# Side-chain replacements in a minibinder against ribosomal protein mL53

The target is large ribosomal subunit protein mL53 from teleost fish.

Target sequence: MAASRGSVVLKTVKKITVQFCPFESNVRATRDFLALVGSEKAKATNMNCEVTAEVKHDRSEPVIAVTFMDGERLVMKGAQLTSQEMLSALQTRCIAKDPQSKATAKK

Starting binder sequence: NDPNFNPIVFIAYFTDFMRLAREAGLDLDEREARRRFKRAYRRVGERASQRTLRRMVRRLLRRWKRENQ

Structure prediction before any mutation:
């Protein structure tokens, strides 16, 4: 998405925690994902969703943990996924948990 | 008018910048460091590679070390 930002819907998400070492080489996808879900546009879709970045400096690989309103957790390894793949995984689960979004996406 | 500026991303990078500076032995005023880091961060932009970001940080720390000598 070189020229534009994708729209992110967080309607059924309770919390997103992103753990990464900001200056490591393997975190670009995680940085991009964090920018999308932490944006004002994403916040507007669910003002109760907590998005937190935990800064590490031990050279550990990035981890993204999503907790949904129903208690389900999604854990993604940010060094193994593109930002688009992580966003898709998040959005697929959001759609499955939101009848309004599910009706739009399938029908 | 900054459509892609994200405070949470900026704060993460600034937090780690301050840790790198302290590891290099620099005693930085946080308010001034934040101002200079933010200016440099916005200049390289949201699309900067990790290599570009690291280069930016290295330049900032070297400049700061010279100024505090």
């Amino acid at each position: 998405m070189a020229a534009s930002r994708g729209s992110v819907v967080l309607k059924t998400v309770k919390k997103i925690t992103v753990q990464f070492c900001p200056f490591e080489s393997n975190v670009r996808a995680t940085r991009d994902f964090l920018a999308l879900v932490g944006s004002e546009k994403a916040k507007a879709t669910n003002m109760n969703c907590e998005v937190t970045a935990e800064v590490k400096h031990d050279r550990s690989e990035p981890v993204i943990a999503v907790t949904f309103m129903d208690g389900e957790r999604l854990v993604m390894k940010g060094a193994q996924l593109t930002s688009q793949e992580m966003l898709s995984a998040l959005q697929t689960r959001c759609i499955a948990k939101d009848p309004q979004s599910k009706a739009t996406a399938k029908k | 008018n900054d459509p892609n500026f994200n405070p949470i991303v900026f704060i993460a990078y600034f937090t780690d910048f301050m840790r790198l500076a302290r590891e290099a032995g620099l005693d930085l005023d946080e308010r001034e460091a934040r101002r200079r880091f933010k200016r440099a961060y916005r200049r390289v932009g949201e699309r900067a590679s990790q290599r570009t970001l690291r280069r930016m940080v290295r330049r900032l720390l070297r400049r700061w070390k010279r100024e505090n000598q």

Nothing here rests on a binding experiment; every structure and outcome is computed.

## A48E

Problem: Ala48, in a binder loop, hydrogen-bonds through its backbone to the target's Arg31. What happens with glutamate next to that positive charge?

Solution: The predicted loss is large, and the starting design remains the parent. Glu48 hardly reaches Arg31, and the backbone bond is gone. The loop's fit may matter more than an opposite charge nearby.

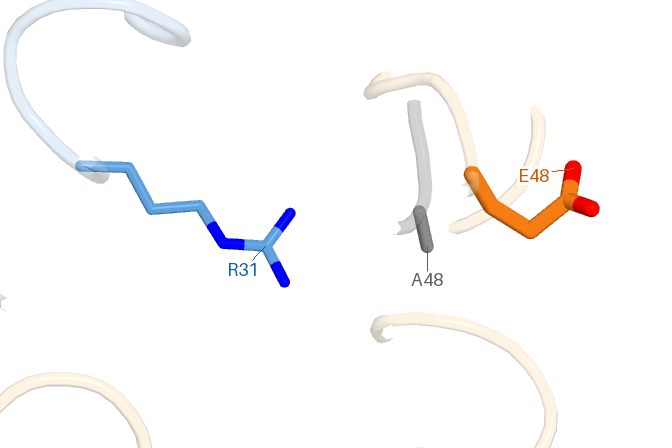
A48E beside the target's Arg31, with the old side chain gray, the new one orange and the target blue. Throughout, dashed lines are the polar contacts of just the one model drawn; the text counts only contacts that most of the models share.

## Y13V

Problem: Tyr13, in binder helix 1, lies against the target's Phe20, Pro22, Phe23 and Arg31 and hydrogen-bonds to the Pro22 backbone. How does valine compare?

Solution: The prediction is about level, so tyrosine stays. Val13 keeps only Phe23, while the binder's Leu53 now meets Arg31, which may offset some of the lost contact.

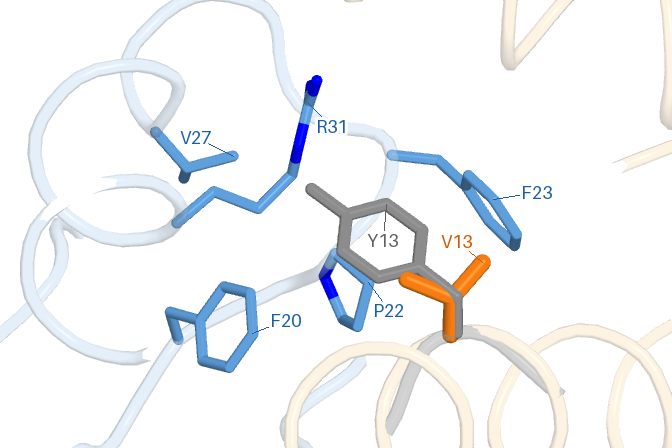
Y13V with the target's Phe20, Pro22, Phe23 and Arg31.

## E46S

Problem: The binder's loop residue Glu46 also hydrogen-bonds to the target's Arg31 through its backbone. What does serine do here?

Solution: It brings a predicted gain, and this design becomes the parent. Ser46 only grazes Arg31, so its own contacts do not explain the result. The binder's Gln50 now hydrogen-bonds to that arginine, perhaps reflecting a better local arrangement.

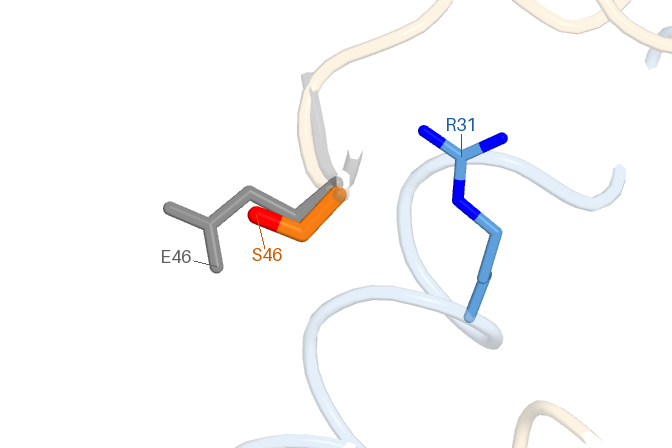
E46S beside the target's Arg31.

## D16E+R19H+Q50E

Problem: In binder helix 1, Asp16 touches the target's Pro22, Phe23 and Val55, and Arg19 touches its His57. Gln50, in binder helix 3, rests on the target's Val27 and hydrogen-bonds to Arg31 and the backbones of Pro22 and Glu24. What follows when all three change?

Solution: A large predicted loss leaves the parent in place. Glu16 adds a hydrogen bond to His57, His19 keeps that neighbor, and the binder's Tyr13 loses the target's Phe20. Glu50 forms a salt bridge with Arg31 but gives up the backbone bonds, plausibly because a carboxylate cannot donate them. No single replacement can be assigned the loss.

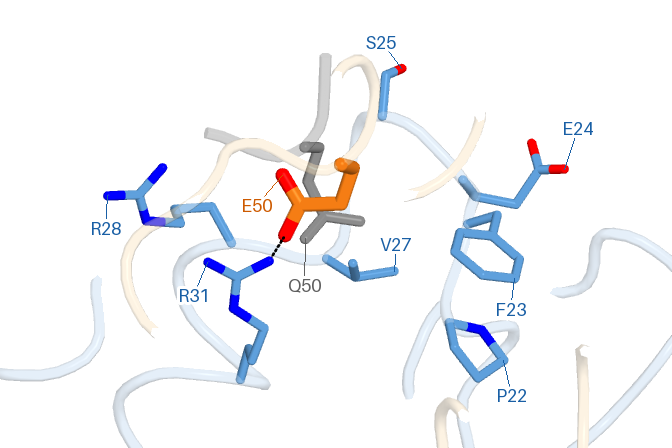
Q50E with the target's Pro22, Glu24, Val27 and Arg31.

## D16K

Problem: The binder's Asp16 sits against the target's nonpolar Pro22, Phe23 and Val55. What if lysine reverses its charge?

Solution: The result is a large predicted loss, and lysine is dropped. Lys16 has no lasting target contact, and the binder sits differently. A long, positive side chain may be hard to accommodate here.

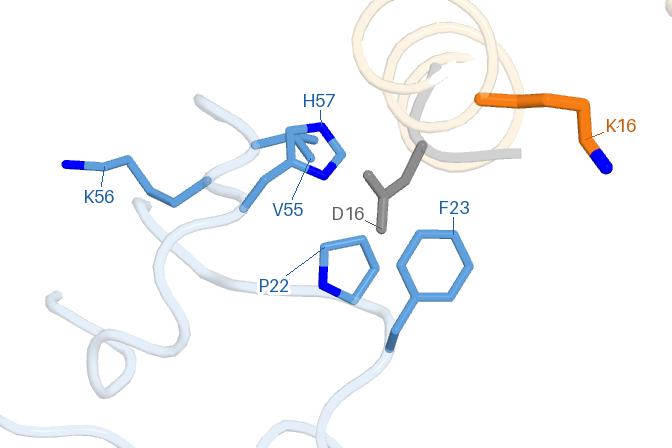
D16K with the target's Pro22, Phe23, Val55 and His57.

## I8N

Problem: Ile8, in binder helix 1, contacts the target's Leu34, Gly38 and Val51. How does asparagine, similar in size but polar, fare?

Solution: It gives a predicted loss, so isoleucine stays. Asn8 touches only Leu34, and its amide is probably a poor match for this hydrophobic patch.

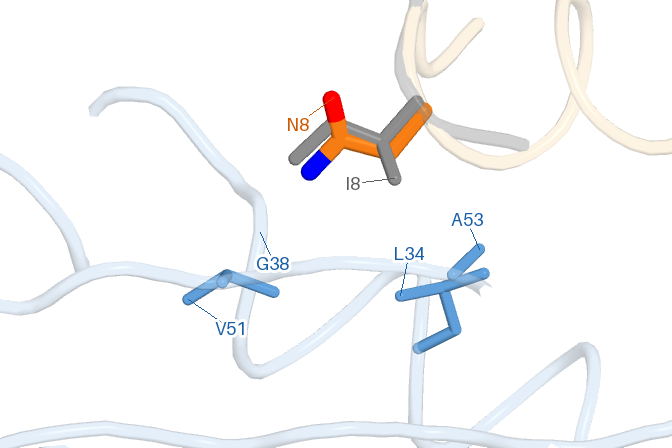
I8N with the target's Leu34, Gly38 and Val51.

## A48V

Problem: The binder's Ala48 still offers its backbone to the target's Arg31. What does an uncharged, branched valine change in this loop?

Solution: Valine is set aside after a large predicted loss. The backbone bond survives, so the contacts give no explanation. Since glutamate also fares poorly, the loop may need a small residue here.

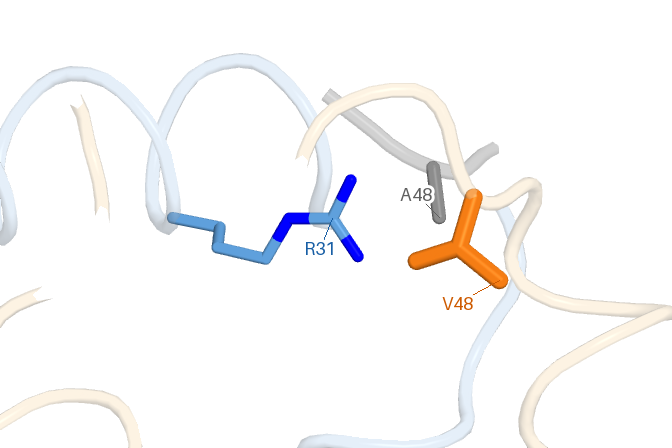
A48V beside the target's Arg31.

## D16F+R47D+Q50D

Problem: The binder's Asp16 meets the target's Pro22, Phe23 and Val55, and the backbone of its loop residue Arg47 bonds to the target's Arg28. The binder's Gln50 bonds to the target's Pro22, Glu24 and Arg31. What comes of one aromatic ring and two new aspartates?

Solution: The design shows a large predicted loss and is not kept. Its placement on the target is too uncertain to read contacts from. Crowding at position 16 or removal of the Gln50 amide could contribute, but the effects cannot be separated.

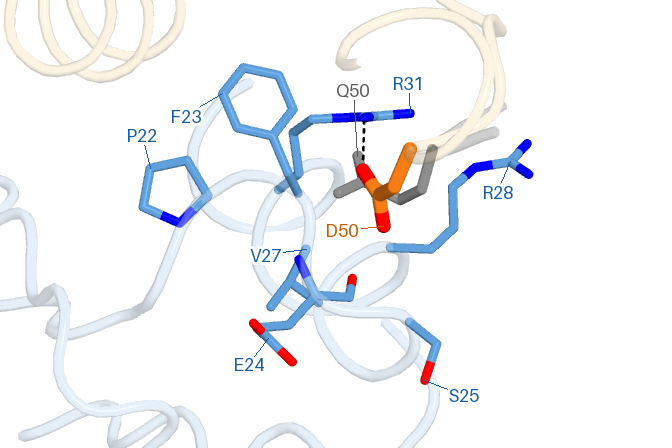
Q50D with the target's Pro22, Glu24, Arg28 and Arg31.

## Y13W

Problem: The binder's Tyr13 spans the target's Phe20, Pro22, Phe23 and Arg31 and bonds to the Pro22 backbone. What does tryptophan do in its place?

Solution: A large loss is predicted, and tyrosine is retained. Trp13 touches only Pro22 and Phe23, without the hydrogen bond, and the binder's Leu53 loses Phe23. Valine also lacks that bond yet is tolerated, so excess bulk is the likelier cause.

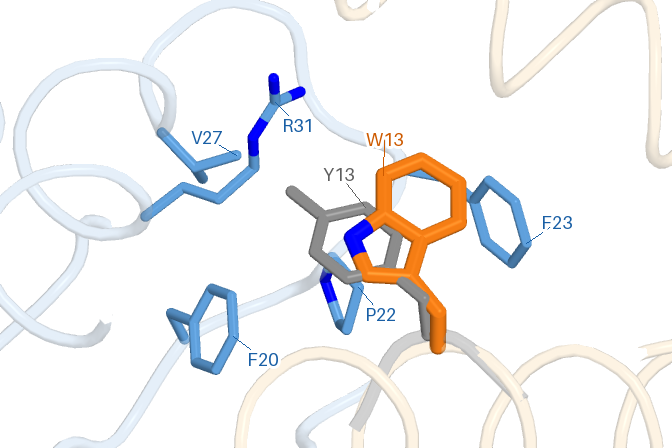
Y13W with the target's Phe20, Pro22, Phe23 and Arg31.

## L53F

Problem: Leu53, in binder helix 3, leans on the target's Phe23. How does phenylalanine fare beside that ring?

Solution: The parent stands, as this is a predicted loss. Phe53 keeps Phe23 and adds the target's Arg31, so the contacts alone do not account for it. The ring might disturb an arginine that other binder residues hold.

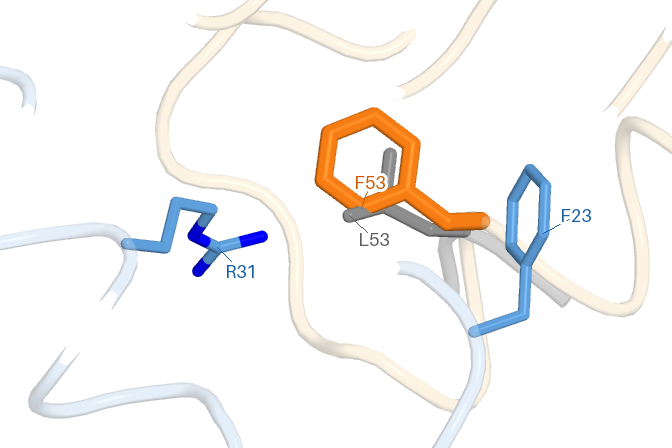
L53F with the target's Phe23 and Arg31.

## D16G+R19H+K65R

Problem: The binder's Asp16 contacts the target's Pro22, Phe23 and Val55, and its Arg19 contacts the target's His57. Lys65, in binder helix 3, has no lasting partner on the target. What do glycine, histidine and arginine do together?

Solution: They yield a predicted gain, and all three enter the parent. Gly16 only skims the target, His19 lies against His57, and Arg65 makes no steady contact. Removing a charge from a largely nonpolar surface may help, though no replacement is isolated. R19H also appears in an earlier design with a large predicted loss.

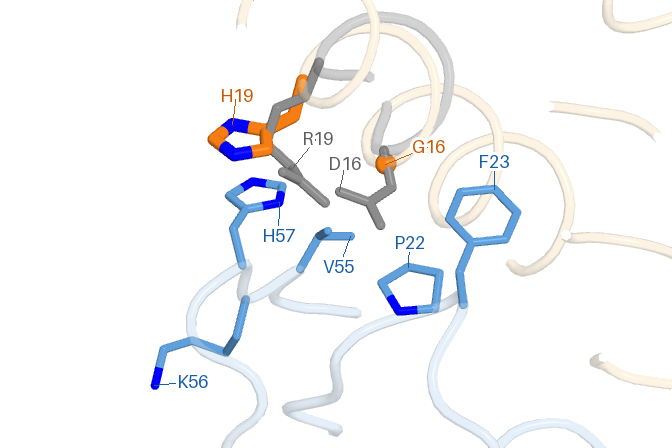
D16G and R19H with the target's Pro22, Phe23, Val55 and His57.

## Q50R

Problem: The binder's Gln50 touches the target's Val27 and hydrogen-bonds to Arg31 and the Pro22 and Glu24 backbones. What happens with arginine, which is longer and positive?

Solution: The predicted loss is large, so glutamine remains. Arg50 lies along the target's Phe23, Glu24 and Ser25 with none of those bonds, and the binder's Arg54 loses Phe23. An amide both donates and accepts hydrogen bonds, which may be why designs with arginine, glutamate or aspartate here all fall short.

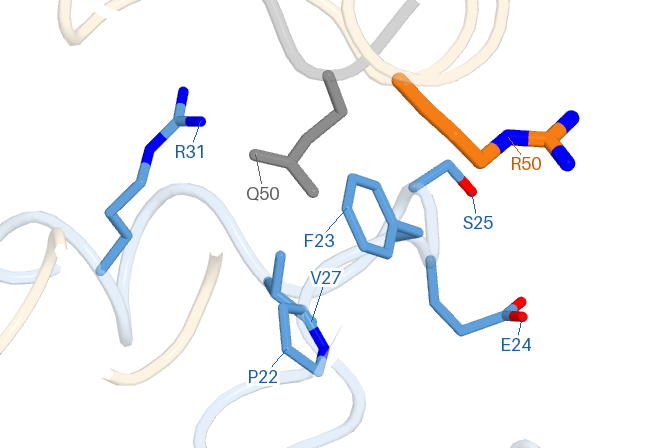
Q50R with the target's Pro22, Phe23, Glu24, Ser25 and Arg31.

## N6S

Problem: Asn6, in the loop before binder helix 1, touches the target's Ala35 and hydrogen-bonds to its backbone. What does the shorter serine change?

Solution: A predicted gain makes this the new parent. Ser6 stays against Ala35 without the bond, while the backbone of the binder's Ser46 now bonds to the target's Arg31. The smaller residue may let the binder settle more favorably.

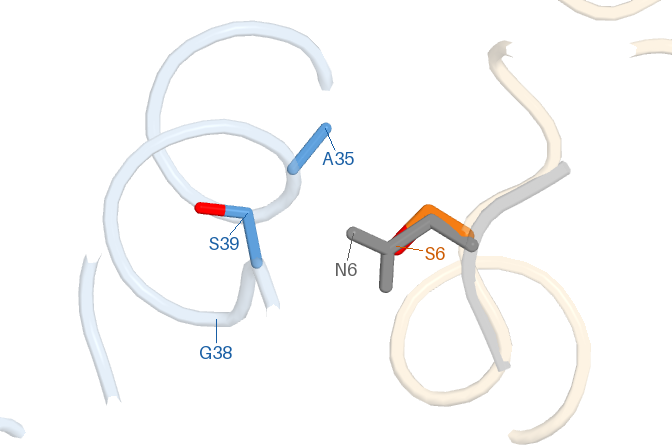
N6S with the target's Ala35, Gly38 and Ser39.

## F17Y

Problem: Phe17, in binder helix 1, just brushes the target's Phe23. What does an added hydroxyl do?

Solution: Little changes in the prediction, and the parent is kept. Tyr17 makes fuller contact with Phe23, but that ring already has several binder partners, so another may add little.

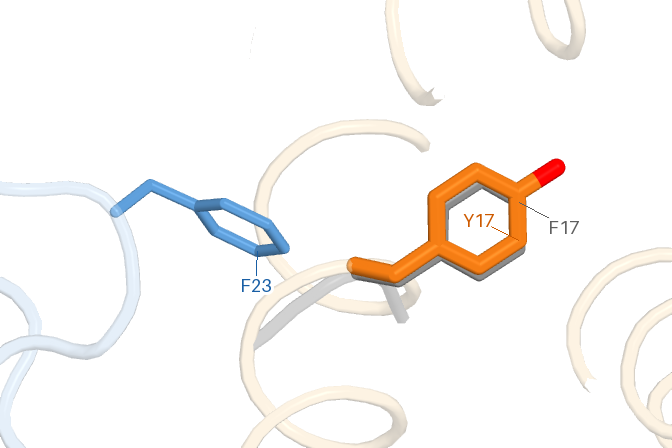
F17Y beside the target's Phe23.

## T15I

Problem: Thr15, in binder helix 1, rests on Val55 in a target strand. How does the more hydrophobic isoleucine compare?

Solution: There is no clear predicted gain or loss, so threonine stays. Ile15 keeps Val55, and the binder's Ile8 and Phe17 pick up the target's Ala53 and Phe23, respectively. Either branched side chain seems adequate.

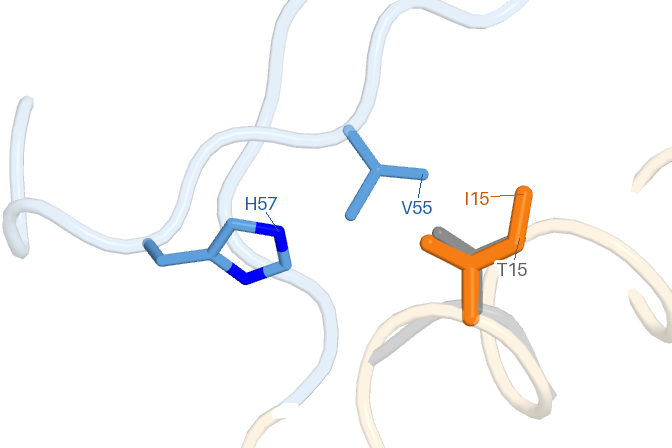
T15I with the target's Val55 and His57.

## I8A

Problem: The binder's Ile8 now contacts the target's Leu34 and Val51. What happens with alanine, still nonpolar but smaller?

Solution: Alanine produces a predicted loss and is not adopted. Like asparagine, it keeps Leu34 and loses Val51, suggesting that this position needs enough nonpolar bulk to reach both.

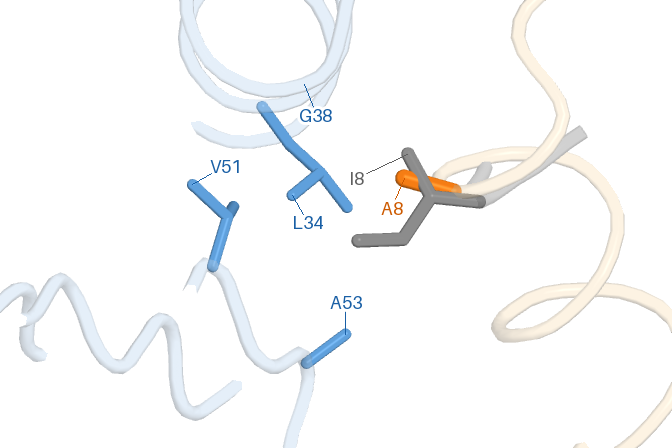
I8A with the target's Leu34 and Val51.

## What the target wants from a binder

The best design carries N6S+D16G+R19H+E46S+K65R. It shows a large predicted gain over the start, and its interface is modelled with confidence.

Final binder sequence: NDPNFSPIVFIAYFTGFMHLAREAGLDLDEREARRRFKRAYRRVGSRASQRTLRRMVRRLLRRWRRENQ

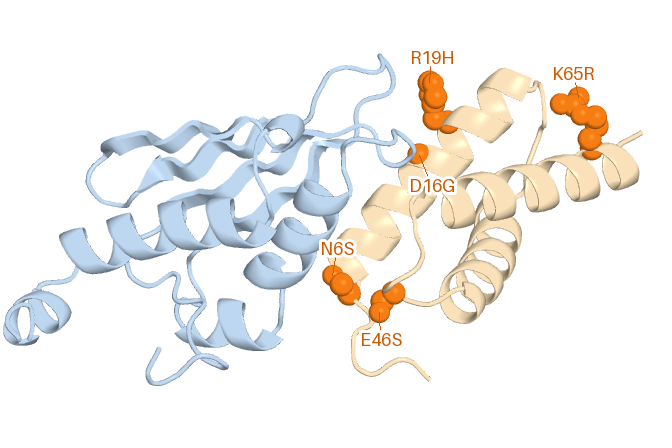
The final complex, with the target pale blue, the binder pale orange and side chains that differ from the start as orange spheres.

The predictions favor a helix that lays nonpolar side chains across the target's Phe20, Leu34, Ala35 and Val51. The binder's Ile8, Val9, Ala12 and Tyr13 do this, with isoleucine preferred at position 8 and valine tolerated at 13. The binder's Leu20, Leu53, Arg54 and Val57 gather around the target's Phe23, while its Thr15 and His19 meet the target's Val55 and His57.

The favored polar contacts center on the target's Arg31 and its backbone from Pro22 to Glu24. On the binder, they are best served by glutamine at 50, alanine at 48 and serine at 46. Serine is also preferred at 6, and glycine at 16 is favored in combination with His19 and Arg65.

The predictions disfavor a small or polar residue at binder position 8, tryptophan at 13, lysine at 16, larger residues at 48, a charge at 50 and phenylalanine at 53. On this surface, an added contact or a complementary charge appears to count for less than a side chain that fits.